# Mutating a nanobody against a DUF2917 protein

The surface this nanobody covers belongs to a DUF2917 domain-containing protein from Xanthomonadales. It spans several strands and adjoining loops, mixing arginines, lysines and glutamates with prolines and other nonpolar residues.

Target sequence: MGLSDAPIASRAKGTISGWEPGTEFSLENGQVWKVLKGKLRLDSPRESPEIRVVPGIAGRWFLEVDPELPKARVYRID

Starting nanobody: QVQLQESGGGLVQSGGSLRLSCAASRNTGILTYMGWYRQAPGNQRELVASITDRGTTKYVDSVKGRFTISRDIAENTVYLQMNSLNPEDTAVYYCKGNWIGYDDWLSYWGKGTQVTVSS

Here is the predicted structure of the unmutated complex.
């Protein structure tokens, strides 16, 4: 249980136009995640998109706005 | 380093079928996405079909009902069954995989396999 976690699915609050280190994602499930690594500008803004926060190795987490696009390395701050 | 190896391309008559395969040379992390893309001369590379770690599939409209993407988790392999081929399907087909590695997000492309559909 403590060594592996399931992906967290939620709708993000507001509009996502991209991200960079320091960007905060507020999710409708009440969680807030902050970008540690990764930068991307979206071609089109995504309004309240369904997103996933996917567990990686050794307690790391990655935020996925779109499966085809780069993911952001994130950590929880709420 | 991960290598993606496509196979199954070739020359086929219009109306025919081909099955493409894409295998990863080793486990590179947590696989989250695999997709097939194609590029004809003078065009941009375009998505053809994709499948996620949850099994969600996506297809470009021009191949819906004709192409089927699938995966074999045990073999670390993704397939593209291409039926009812026509000359406009002629292209180099590329496999792409997205993984979560140790400290970063990873993406690798295969070298491509030629598909040629004659009329």

All structures and binding outcomes here are computed predictions, not measurements. Numbering runs sequentially along each chain, without an antibody scheme. Each variant is built on and compared with the current lead, the best design so far.

## Y33R/D103S

What does Y33R/D103S do to the starting design?

Predicted affinity falls sharply. Originally, Tyr33 in CDR1 rests against target Pro67 and Glu68, while Asp103 in CDR3 forms salt bridges with target Arg60 and Arg73. The variant cannot be placed reliably, and either disturbed packing or the lost negative charge could be responsible.

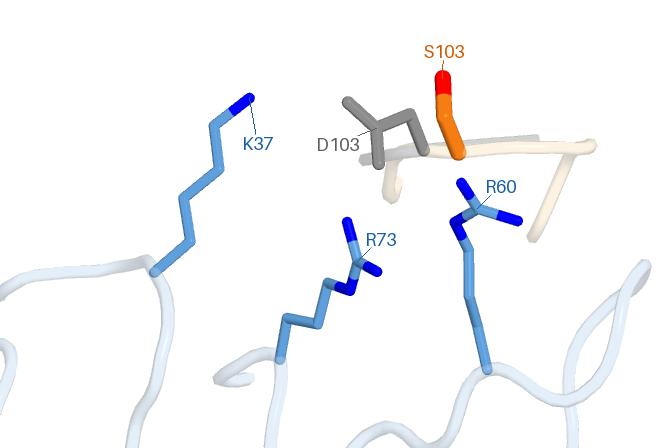
D103S near target Lys37, Arg60 and Arg73, with the old side chain gray, the new one orange and target residues blue. In every panel, a dashed line is a polar contact in that particular model; the discussion ignores those that don't recur across predictions.

## Y33R/G101S/D104R

How does Y33R fare alongside G101S/D104R in CDR3?

This variant is a far poorer predicted binder, with no dependable pose. Besides replacing Tyr33, it enlarges Gly101, which grazes target Phe62, and reverses the charge of Asp104, which pairs with target Lys37. Added arginines may suit this already basic surface badly.

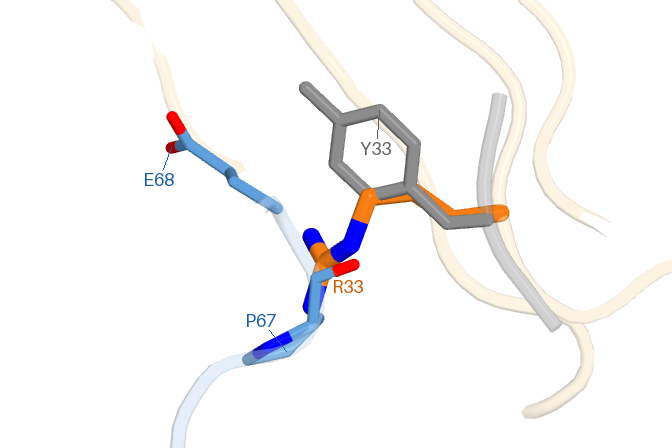
Y33R laid onto the earlier design's pose, beside target Pro67 and Glu68.

## I30V/D103T

What comes of I30V/D103T?

It is expected to hurt greatly, and its placement is uncertain. Valine shortens CDR1's Ile30, which lies against target Gly56. Threonine cannot reproduce Asp103's salt bridges to target Arg60 and Arg73, probably the greater loss, although neither mutation is tested alone.

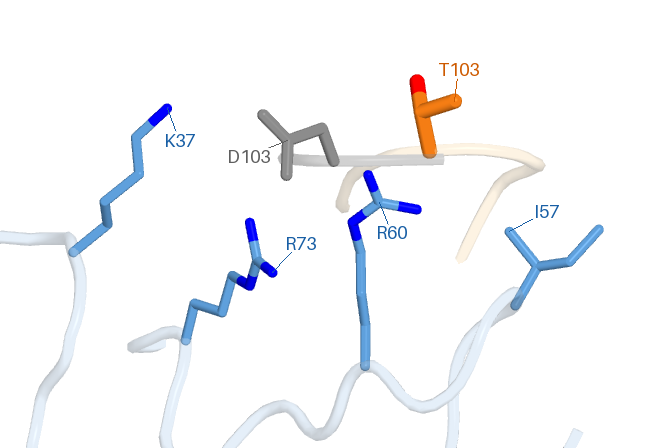
D103T with target Lys37, Ile57, Arg60 and Arg73.

## Y33F/R54E

How does Y33F/R54E compare?

It outperforms the starting design in silico and becomes the current lead. Phe33 keeps the ring packing against target Pro67 and Glu68. In CDR2, Arg54 sits close to the like-charged target Arg52, whereas Glu54 forms a salt bridge with it. Turning repulsion into attraction is the likely benefit, though Phe33 may contribute.

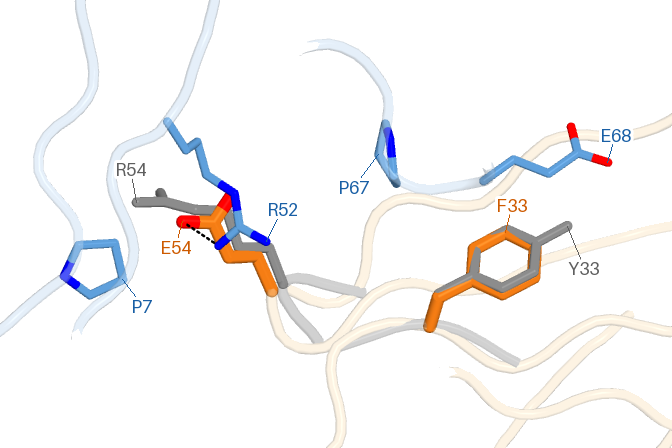
Y33F/R54E with target Pro7, Arg52, Pro67 and Glu68.

## K96Y/I100L/Y102S

What happens when CDR3 takes K96Y/I100L/Y102S?

Predicted affinity drops steeply, and no clear binding arrangement emerges. In the current lead, Lys96 only brushes target Glu68, but Ile100 nestles against target Val54, Phe62 and Lys71, and Tyr102 lies along target Ile57 and Arg60. Altered branching and a missing ring may spoil that fit.

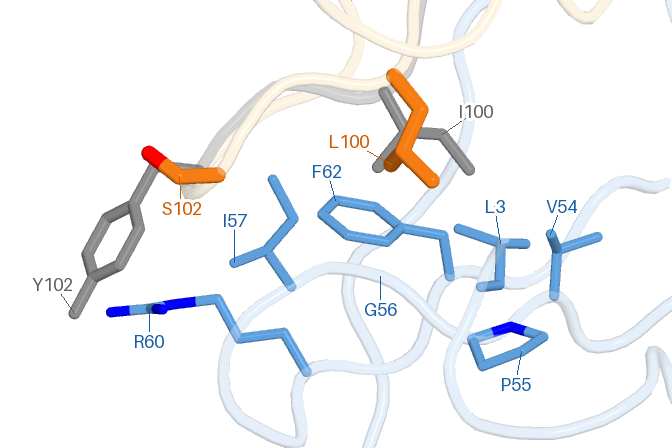
I100L/Y102S near target Val54, Ile57, Arg60 and Phe62.

## E54G/Y102D

Does E54G/Y102D help or hurt?

It is expected to hurt. Gly54 gives up the salt bridge to target Arg52. Asp102 keeps a backbone hydrogen bond to target Arg60 but loses tyrosine's packing against that residue and target Ile57. A negative charge here apparently does not make up for these losses.

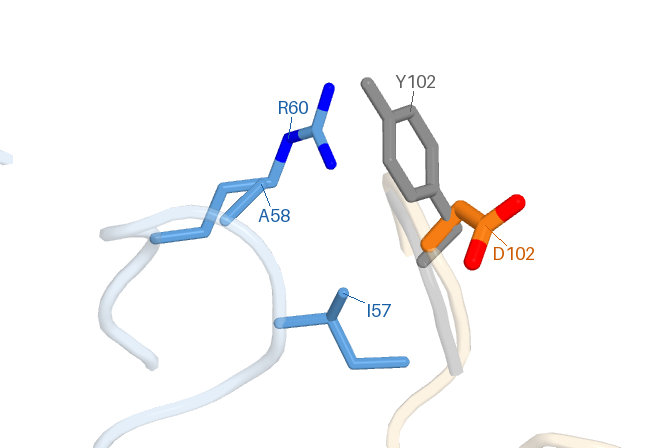
Y102D beside target Ile57, Ala58 and Arg60.

## N98T/I100T/G101A

What is the effect of N98T/I100T/G101A in CDR3?

The variant underperforms in silico. Thr98 loses asparagine's hydrogen bond to the backbone of target Pro67. Thr100 still meets target Phe62 and Lys71, but trades packing against Val54 for a hydrogen bond to the Pro55 backbone. Binder Ala101, like glycine, makes little contact. Other contacts shift too, including a gained salt bridge from binder Lys58 to target Glu68, so no single cause stands out.

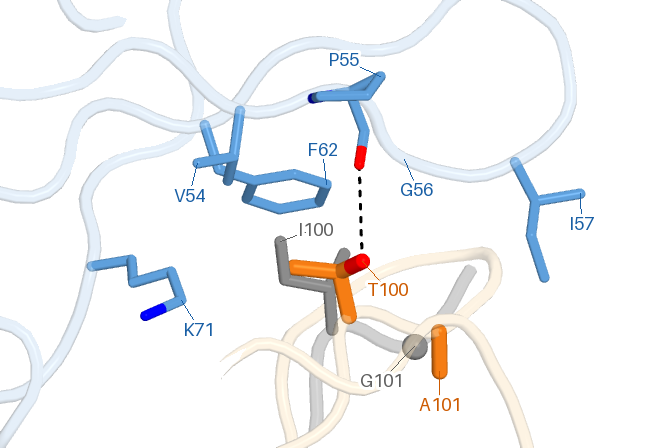
I100T/G101A among target Val54, Pro55, Ile57, Phe62 and Lys71.

## E54L/G101S

Where does E54L/G101S leave the design?

Predicted affinity falls. Leu54 still lies against target Arg52 but cannot form a salt bridge, while Ser101 merely skims target Phe62. Together with the Gly54 variant, this suggests that the charge of Glu54 matters, although both variants carry a second mutation.

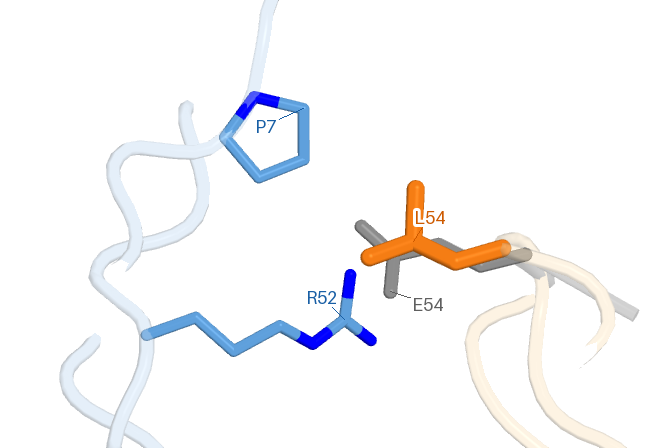
E54L next to target Pro7 and Arg52.

## G29L/L31V/D104N

And G29L/L31V/D104N?

This is a better predicted binder, and all three mutations are carried forward. CDR1 positions 29 and 31 make no lasting target contact before or after. By now binder Asp104 only grazes target Phe62, as does its replacement. The contacts do not explain the gain.

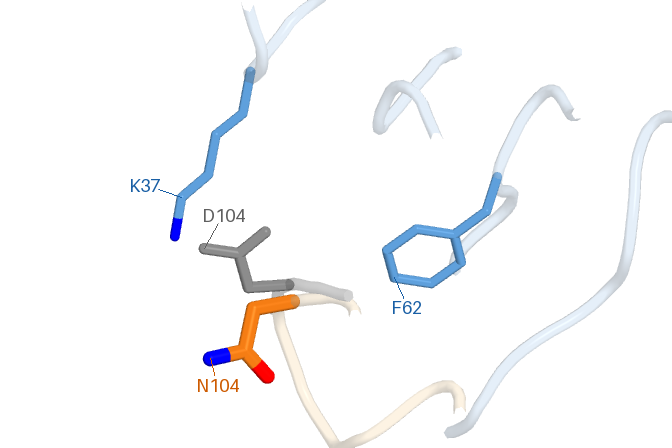
D104N with target Lys37 and Phe62.

## W105Y

What does W105Y do on its own?

It is expected to reduce affinity. Trp105 in CDR3 spreads across target Gly38, Phe62, Pro70 and Lys71. Tyrosine keeps the last two and adds packing and a hydrogen bond at target Leu69, but loses Gly38 and Phe62. The broader indole ring seems to fill this site better.

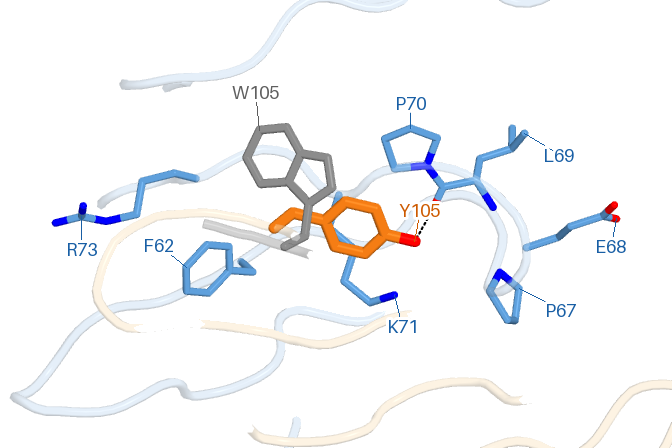
W105Y near target Phe62, Leu69, Pro70 and Lys71.

## I30F/T32K

How does CDR1 respond to I30F/T32K?

The variant underperforms badly in silico, leaving its pose unresolved. Thr32 hydrogen-bonds to target Lys71, so lysine there could bring like charges together. Phenylalanine may also be too bulky where binder Ile30 meets target Gly56.

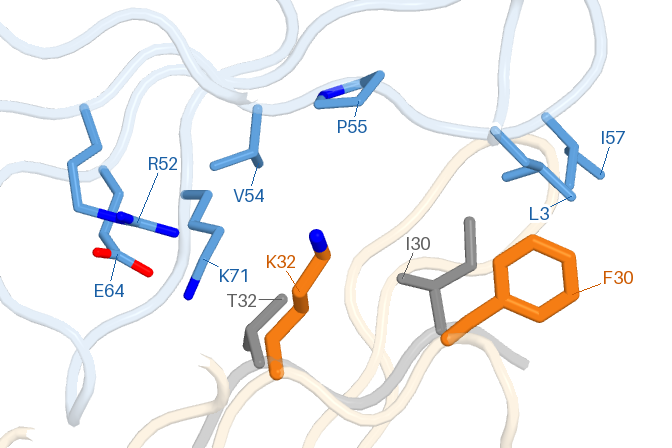
I30F/T32K near target Val54, Pro55, Glu64 and Lys71.

## T52F

What about T52F in CDR2?

Predicted affinity plunges with this one mutation. Thr52 sits against target Pro67, and a phenyl ring probably lacks room there, though without a trustworthy pose the clash remains an inference.

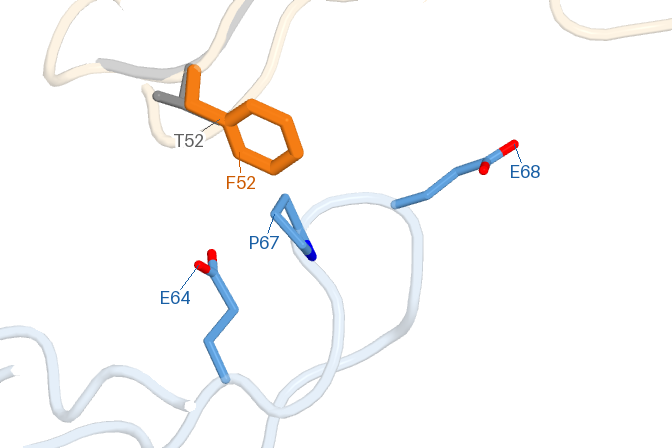
T52F laid onto the earlier design's pose, with target Glu64, Pro67 and Glu68.

## D53S/D103N/N104H

What follows from D53S/D103N/N104H?

The result is a much poorer predicted binder with no settled position. In the current lead, Asp53 pairs with target Arg52, and Asp103 with target Lys37, Arg60 and Arg73, while Asn104 hardly reaches target Phe62. Neutralizing both aspartates is the likeliest cause, since asparagine preserves size but not charge and serine preserves neither.

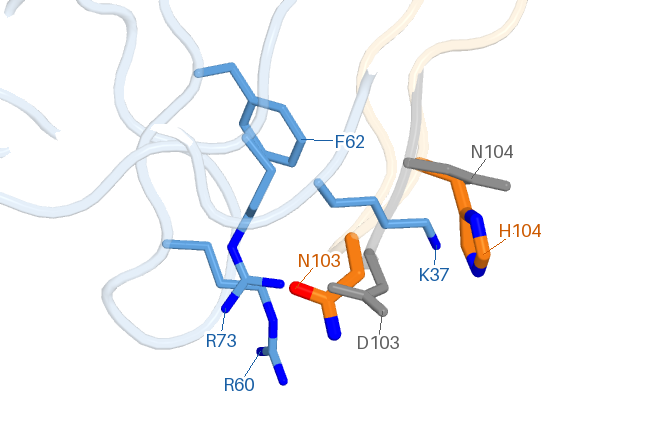
D103N/N104H laid onto the earlier design's pose, near target Lys37, Arg60, Phe62 and Arg73.

## N104V

Does N104V make a difference?

Yes, predicted affinity declines. Both side chains make only glancing contact with target Phe62, so the interface offers no clear reason. Branched, nonpolar valine might suit this part of CDR3 less well.

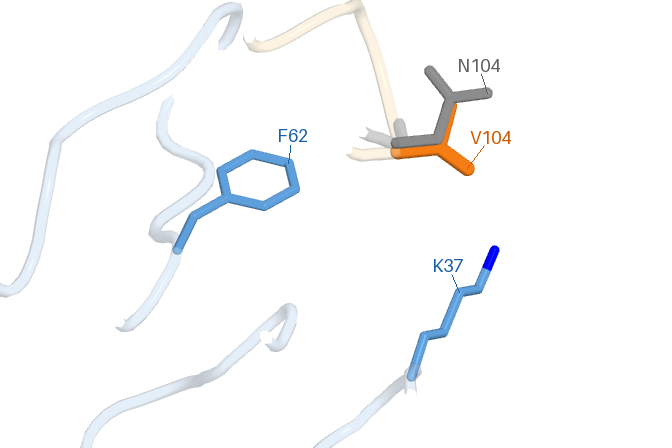
N104V beside target Lys37 and Phe62.

## L106F

How does L106F in CDR3 turn out?

It is expected to enhance affinity, and the variant becomes the current lead. Neither side chain touches the target consistently, and binder Ile100 loses its packing against target Val54, so the contacts leave the improvement unexplained.

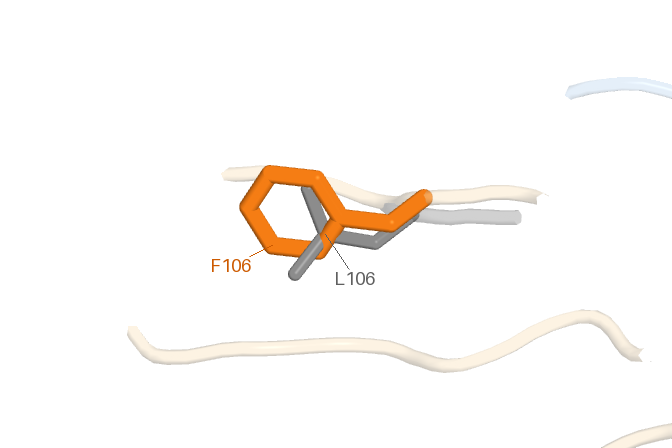
L106F, with no target residue close enough to draw.

## T32R/Y102D

What does T32R/Y102D bring?

Predicted affinity falls a long way, and the current lead stands. The variant has no reliable pose, but arginine would put a positive charge where Thr32 hydrogen-bonds to target Lys71. Aspartate again removes the ring that covers target Ile57 and Arg60. Both may contribute.

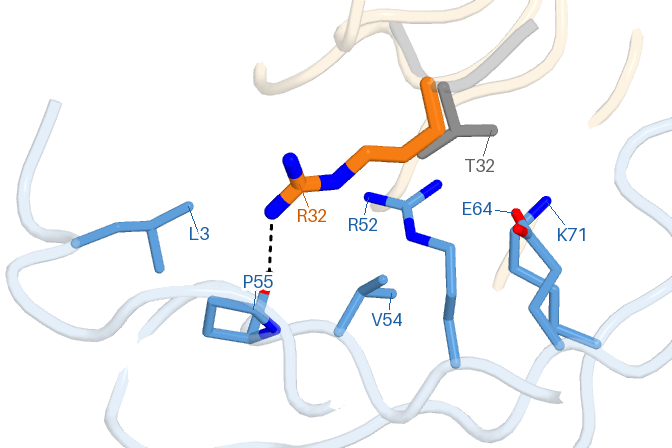
T32R near target Arg52, Val54, Glu64 and Lys71.

## The resulting design

The best design overall carries G29L/L31V/Y33F/R54E/D104N/L106F. It is a far better predicted binder than the start, with a confidently modelled interface.

Final sequence: QVQLQESGGGLVQSGGSLRLSCAASRNTLIVTFMGWYRQAPGNQRELVASITDEGTTKYVDSVKGRFTISRDIAENTVYLQMNSLNPEDTAVYYCKGNWIGYDNWFSYWGKGTQVTVSS

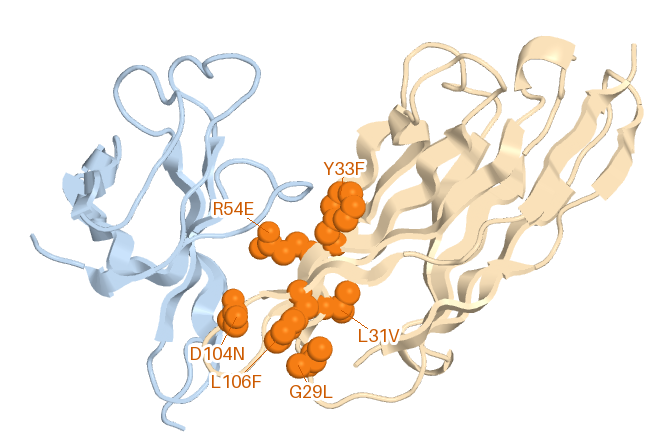
The whole final complex, with the target pale blue, the binder pale orange and side chains that differ from the start as orange spheres.

## What does this target want from a binder?

The predictions favor acidic side chains facing the target's arginines: binder Asp53 and Glu54 at Arg52, and binder Asp103 at Arg60 and Arg73.

They also favor nonpolar and aromatic packing, with Phe33 on target Pro67 and Glu68, Ile100 on target Phe62 and Lys71, Tyr102 on target Ile57 and Arg60, and the broad Trp105 across target Gly38, Phe62 and Pro70 through Arg73. Compact polar residues complete the fit: Thr32 at target Lys71, and Thr52 and Asn98 along the target's Pro67 loop. The mutations at binder positions 29, 31, 104 and 106 accompany predicted gains despite little direct contact.

The predictions disfavor a bulky ring at binder position 52, tyrosine at 105 and valine at 104. Less certainly, because these mutations come in combinations, they argue against positive charge at 32 or 33, removing the ring at 102, and neutralizing 53, 54 or 103.